Client: The target is the transcriptional regulatory protein DegU, with this sequence: MKIKILIADDHHVVRKGLVFFLQTQPDLEVVGEASNGEEAIKLATSLEPHIVLMDLSMPVLDGIEATRELKKQAPHIQVMILTSFSDQDHVIPALEAGASGYQLKESDPDELVTAIRKLMNGENQLHPKVTTHLLTRLTKSSEKKVNFIDHLTKREKDVLKEIAKGKSNKEIGVALHITEKTVKTHVSNILSKLGVQDRTQAALYAVQHGIS

The starting minibinder is: SALEEILRFGLREKERAMFAYRFARAAMTDEEARRFIDRLIRGEAEAFRALQRELAAEIERQRRERRQ

The two are predicted to dock like this:
Amino acid sequence: MKIKILIADDHHVVRKGLVFFLQTQPDLEVVGEASNGEEAIKLATSLEPHIVLMDLSMPVLDGIEATRELKKQAPHIQVMILTSFSDQDHVIPALEAGASGYQLKESDPDELVTAIRKLMNGENQLHPKVTTHLLTRLTKSSEKKVNFIDHLTKREKDVLKEIAKGKSNKEIGVALHITEKTVKTHVSNILSKLGVQDRTQAALYAVQHGIS
Amino acid sequence: SALEEILRFGLREKERAMFAYRFARAAMTDEEARRFIDRLIRGEAEAFRALQRELAAEIERQRRERRQ
Repeated sequence: MKIKILIADDHHVVRKGLVFFLQTQPDLEVVGEASNGEEAIKLATSLEPHIVLMDLSMPVLDGIEATRELKKQAPHIQVMILTSFSDQDHVIPALEAGASGYQLKESDPDELVTAIRKLMNGENQLHPKVTTHLLTRLTKSSEKKVNFIDHLTKREKDVLKEIAKGKSNKEIGVALHITEKTVKTHVSNILSKLGVQDRTQAALYAVQHGIS
Repeated sequence: SALEEILRFGLREKERAMFAYRFARAAMTDEEARRFIDRLIRGEAEAFRALQRELAAEIERQRRERRQ
């Protein structure tokens, strides 16, 4: 089964480079291209990609607002930010808007493919420097929220701890001596019980409430 | 300033070109084609660094003018 990708970037040259490269990957399929945030939302909801590669600086509707709106309409679609060094300061707001991962355009193209595959396997795809920055912001913005962790079973708490460490579902299965299928069930229940939309938000919730 | 805006535009254009070349390179298997693209990337990287230096100089020039 191929991973369906929508590309959202306002620069034709960037989109052409991505399509040219991604087409060489047998497990990936580019299903559409958008040149602005509004088009990205419309195409994502009609084409139902697994992942949107979302540039931050786009006309009409920028990538942050596009991410926020897309996650409201279609929370099952994963958003990976693909951005330049010059836009790095906007990555945190995009993650807060619901993006599931982030990659620099300056990175090795093979790293993008690896990140796409890992994201589809349920792994967080955060750069270590961004992870550190997020932890710093969470510590400084320390208003406590209602703690839904008490509603998790013991096994769900064990799984959440491993999510906070950045492990894949397969790695969690090995660590806890359960199947990957069972891990996926626990992750789904954790997301529902915590009221979060994806693994990245679950990891942030865990850190905020002292689970790590 | 207008010069600062032009330089920032130039930097973005070089970033876009380097991105496209790197992805094109990664899609190729021919070693000679890859070496040719590497030369194009190096040229764009050099131009990018030159624009960075010019932008830094323009920002400092603006700051000196404001202090006077």

Consultant: Every structure and binding effect we discuss is computed rather than measured.

Client: Consider F19N+A26L in the binder. Is it predicted to raise, lower or preserve binding?

Consultant: Lower it. On the binder's first helix, F19 lies against the target's V14, L18 and K105, and A26 against its F21 and P109. The mutant cannot be placed reliably. Asparagine may be too polar for the first patch, or leucine too bulky for the second.

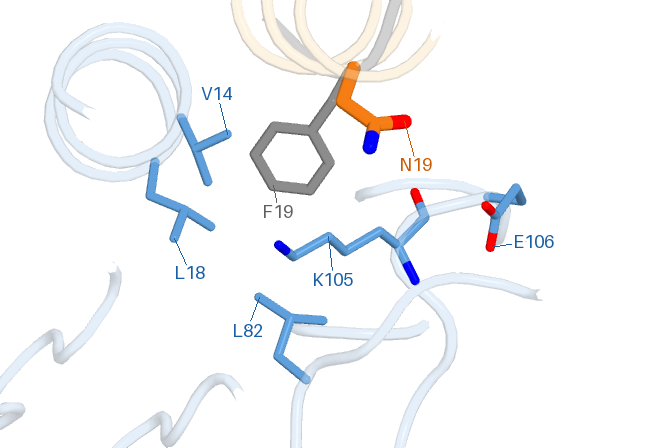
F19N laid onto the earlier pose near target V14, L18 and K105, with the old side chain gray, the new one orange and target residues blue. Here and below, any dashes link polar atoms that lie close in one sampled model; the discussion ignores those that don't recur across predictions.

Client: True or false: relative to the running best, A20G would favor binding.

Consultant: True, by prediction, and it becomes the running best. A20 rests on the target's V13, whereas glycine only grazes V13, V14 and G17. Binder R16 trades its hydrogen bond to target H11 for a salt bridge with D10, and binder A24 loosens from target F20. Removing the methyl group may let the helix settle differently.

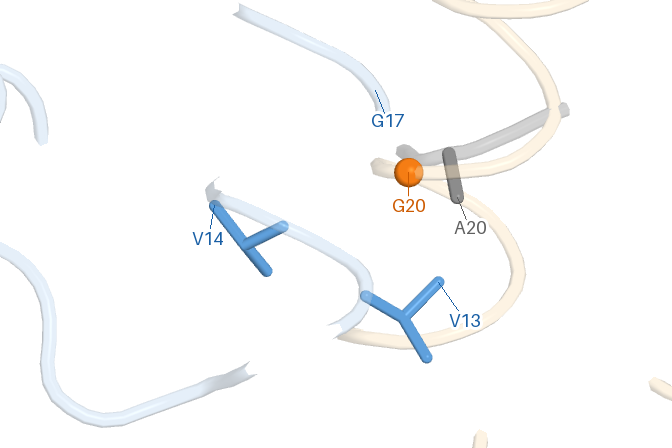
A20G with target V13, V14 and G17.

Client: Claim: the A24M mutant is a better binder than the running best. Agree or disagree?

Consultant: Disagree; it is predicted to bind far worse. A24 only brushes the target's G17 and F20, and with methionine no dependable pose emerges. The longer side chain probably lacks room in this arrangement.

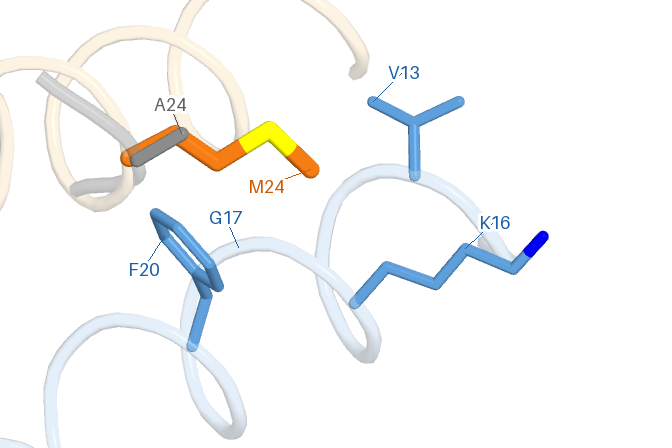
A24M with target V13, K16, G17 and F20.

Client: Consider F23M+A24M. Does predicted binding rise, fall or hold?

Consultant: It rises, and both mutations are kept. M23 retains the phenylalanine's contacts with target G17, L18, F21 and P109, losing L112, while M24 now lies against target K16, G17 and F20. Since A24M alone fares badly, replacing the rigid neighboring ring with a flexible chain plausibly makes room for it. Whether F23M helps alone is unknown.

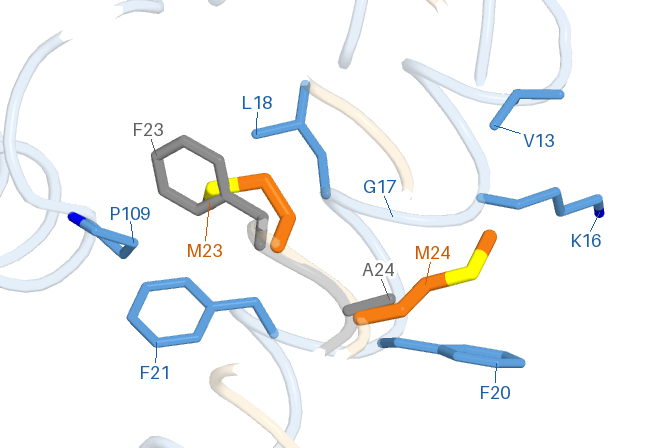
F23M+A24M, the old binder laid onto the new pose, with target K16, G17, L18, F20, F21 and P109.

Client: True or false: Q52D would favor binding over the running best.

Consultant: False; predicted binding is about the same, so Q52 stays. Neither residue at this position on the binder's second helix touches the target steadily. The pose shifts, and binder E15 no longer sits near the like-charged target E106, but without apparent benefit.

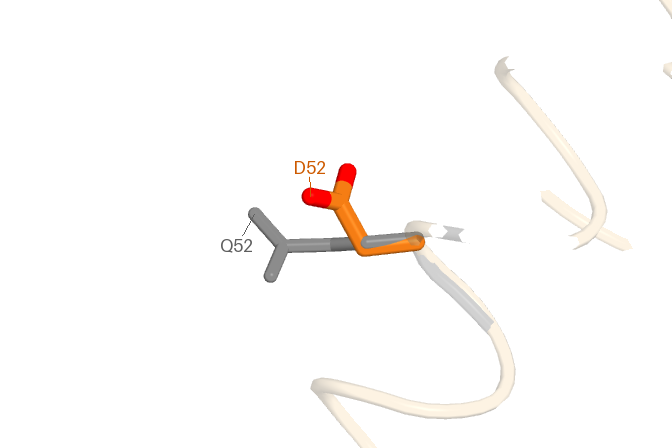
Q52D, the old binder laid onto the new pose, with no target residue close enough to draw.

Client: Claim: F19Q binds better than the running best. Do you agree?

Consultant: No; the prediction is far worse. The ring's contacts with target V14, L18 and K105 give way to an uncertain placement. This mutation stands alone and echoes the mutant containing F19N, suggesting that a polar amide cannot replace a large hydrophobic surface here.

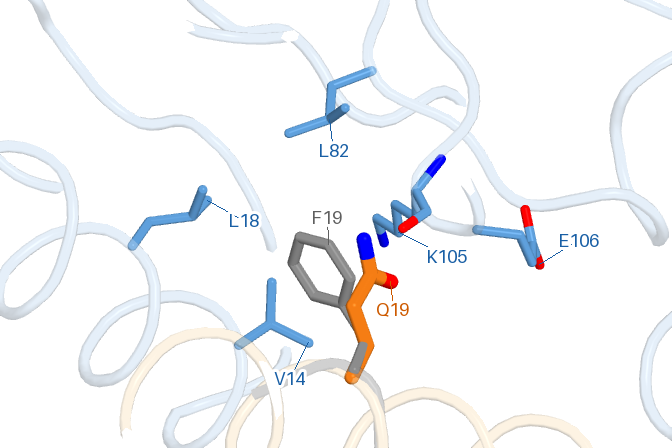
F19Q laid onto the earlier pose, with target V14, L18, L82 and K105.

Client: Consider E15Y+A17V. Should it raise, lower or preserve binding?

Consultant: It is expected to lower it sharply. E15 sits near the target's acidic E106, and A17 skims its H11 and V13. The mutant has no trustworthy pose, despite shedding that repulsion. Tyrosine may be too large, or branched valine may crowd the target or weaken the helix; I cannot separate them.

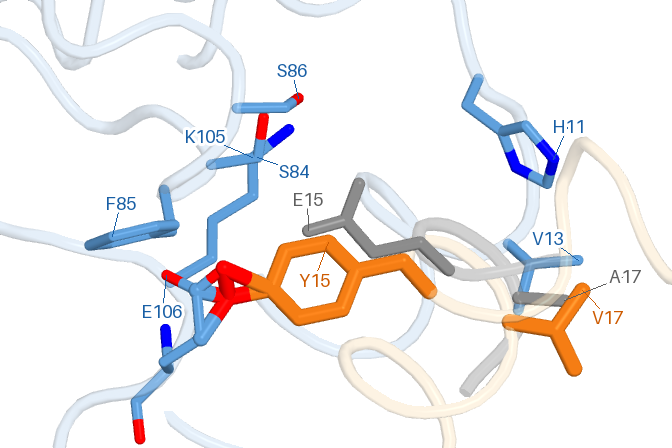
E15Y+A17V with target H11, V13, S84, F85 and E106.

Client: True or false: R16W+F48L would improve on the running best.

Consultant: False; it is predicted to disfavor binding. R16 forms a salt bridge with target D10 and a hydrogen bond to the backbone of S57. Tryptophan loses both but still touches H11 and V14, and binder F19 gains target L82. The lost polar bonds may matter, though position 48, on the second helix and without steady target contact before or after, could affect the fold.

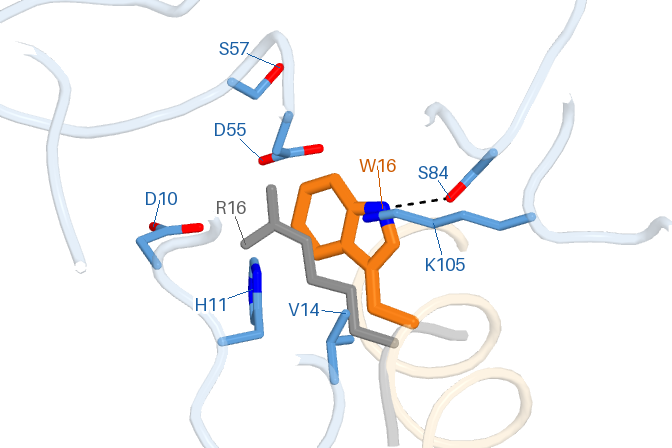
R16W with target D10, H11, V14 and S57.

Client: Claim: E13F+Y21F is the better binder. Agree or disagree?

Consultant: Disagree; it is modelled as far worse, with no reliable placement. E13 hydrogen-bonds to the target's H11, which phenylalanine's side chain cannot do. Y21 only grazes target V13 and loses just a hydroxyl. That makes E13F the likelier cause, though neither is tested alone.

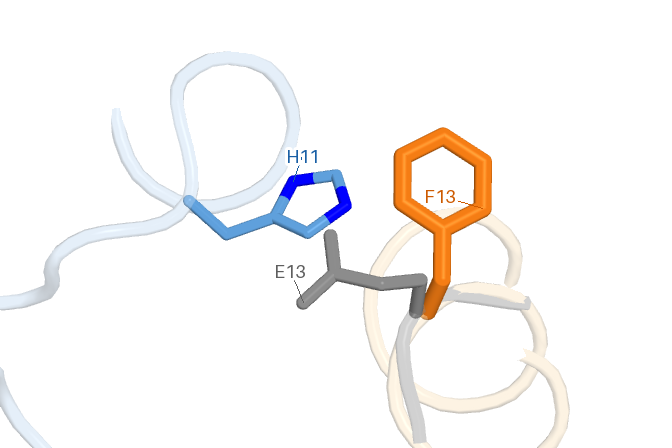
E13F with target H11.

Client: Consider R16S. What happens to predicted binding?

Consultant: It rises, making this the running best. Serine gives up arginine's links to target D10, S57 and V14, but stays against H11 and hydrogen-bonds to K105. Binder E15 gains target S84 and a hydrogen bond to the F85 backbone, and binder F19 reaches target L82. So the salt bridge is dispensable. A small polar residue may seat the helix better than either arginine or tryptophan.

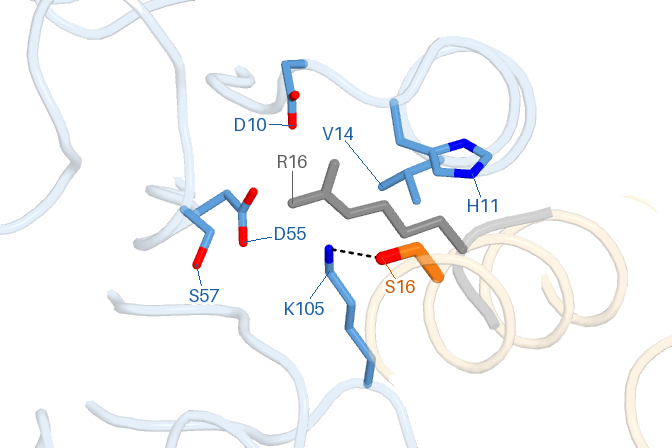
R16S with target D10, H11, V14, S57 and K105.

Client: True or false: relative to the running best, F9E+E15R would favor binding.

Consultant: True, as computed, and both are carried forward. Position 9 has no steady target contact either way. R15 loses the glutamate's contacts with target F85, keeps S84 and now lies against E106. Replacing a like charge with an opposite one is a plausible reason, although no salt bridge appears and F9E may contribute.

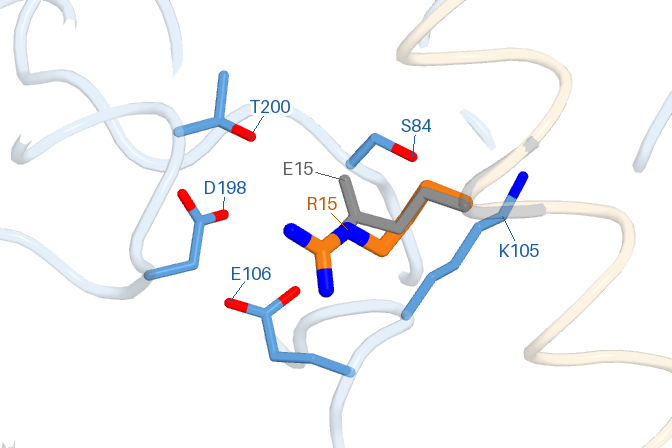
E15R, the old binder laid onto the new pose, with target S84, K105 and E106.

Client: Claim: R8P outperforms the running best. Agree or disagree?

Consultant: Disagree; it is expected to bind far worse, and its position on the target becomes uncertain. R8 has no steady target contact, so lost contacts do not explain this. Proline lacks a backbone amide hydrogen and probably disrupts the helix that carries the interface.

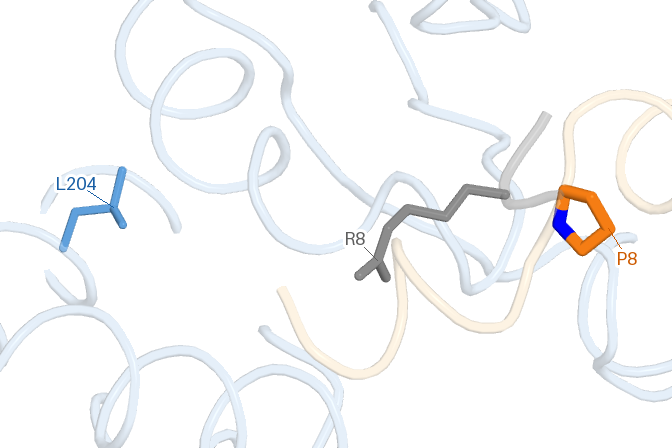
R8P with target L204.

Client: Consider R15V+A17N. Is the predicted binding higher, lower or unchanged?

Consultant: Much lower, with no convincing pose. Short, uncharged valine is unlikely to replace R15 against target S84 and E106, and asparagine adds bulk where A17 skims target H11 and V13. Both mutants that enlarge A17 fare badly, but both also change position 15, so the cause remains open.

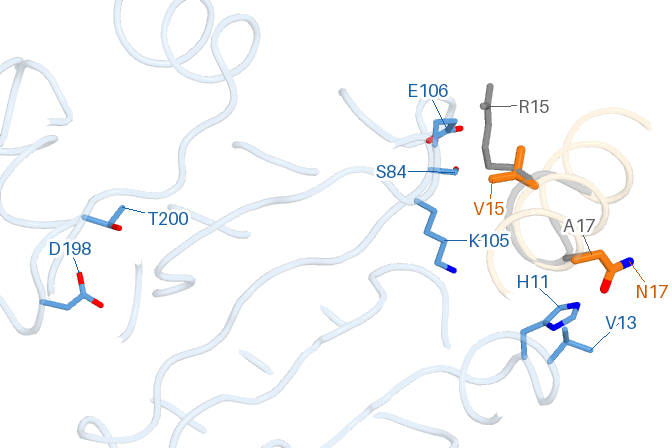
R15V+A17N with target H11, V13, S84 and E106.

Client: True or false: L11F+R22Q would favor binding over the running best.

Consultant: False; it would disfavor predicted binding. R22 hydrogen-bonds to the backbone of target K105 and lies against E106, whereas glutamine merely brushes S107 and P109. Position 11 has no steady target contact in either form, so I suspect the loss of arginine's reach and charge, without being able to isolate it.

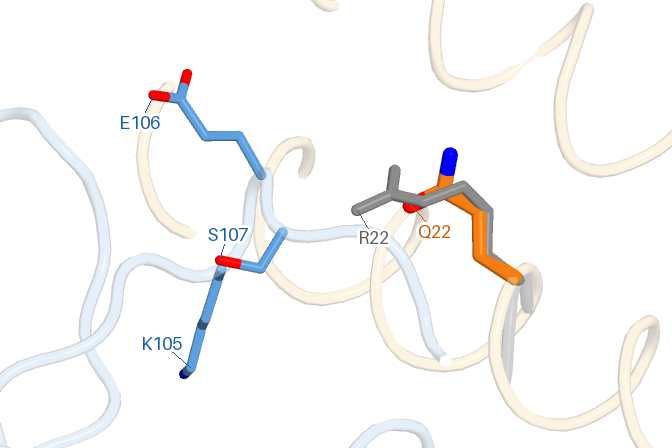
R22Q with target K105, E106 and S107.

Client: Claim: R12A binds better than the running best. Agree or disagree?

Consultant: Disagree; it is predicted to be about equal, so R12 stays. Both residues touch the target's F85, and the alanine mutant adds a backbone hydrogen bond to S84. Arginine's long, charged side chain appears unnecessary here.

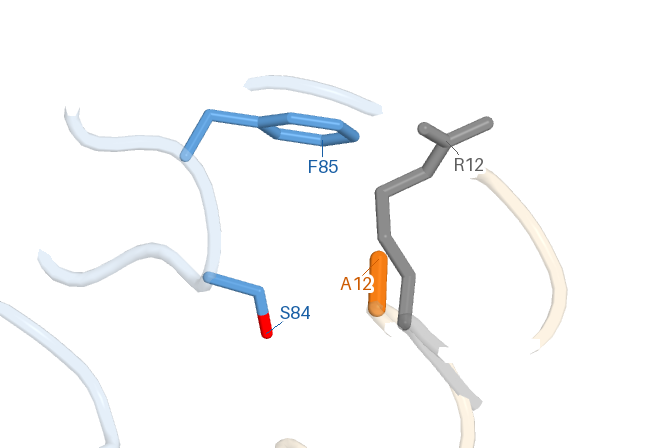
R12A with target S84 and F85.

Client: Which design is best overall?

Consultant: The one carrying F9E+E15R+R16S+A20G+F23M+A24M. It is predicted to bind far better than the start, with a confidently modelled interface: SALEEILREGLREKRSAMFGYRMMRAAMTDEEARRFIDRLIRGEAEAFRALQRELAAEIERQRRERRQ

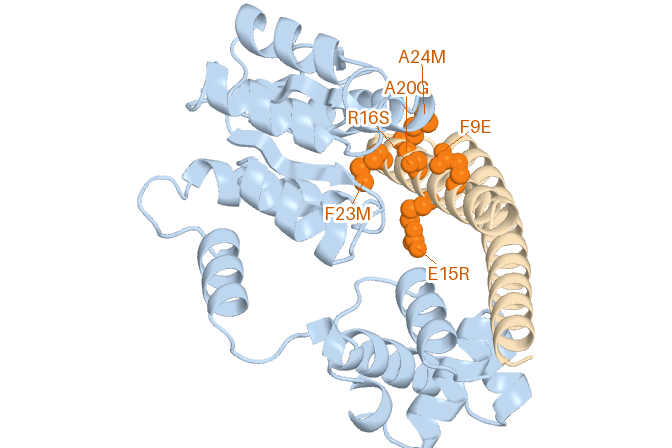
The whole final complex, target pale blue and binder pale orange, with side chains that differ from the start as orange spheres.

Client: What does this target want from a binder?

Consultant: The predictions favor an unbroken helix with a hydrophobic center. Binder F19 covers target V14, L18, L82 and K105, and M23 covers G17, L18, F21 and P109. Methionine at binder position 24, against target V13, K16 and G17, is favored with M23 beside it but not F23. Small residues suit the nearby binder positions: glycine at 20, and serine at 16 to hydrogen-bond with target K105. Binder A26 and A27 stay against target F21 and F20, respectively.

Around that center, the favored design places arginines at 15 and 22 beside the target's acidic E106, and E13 in a hydrogen bond with target H11, though the evidence for each comes from paired mutations. Binder positions 12 and 52 tolerate the changes tried. The predictions argue against polar amides at 19 and proline within the first helix, and, less certainly, against bulky residues at 16 or anything larger than alanine at 17.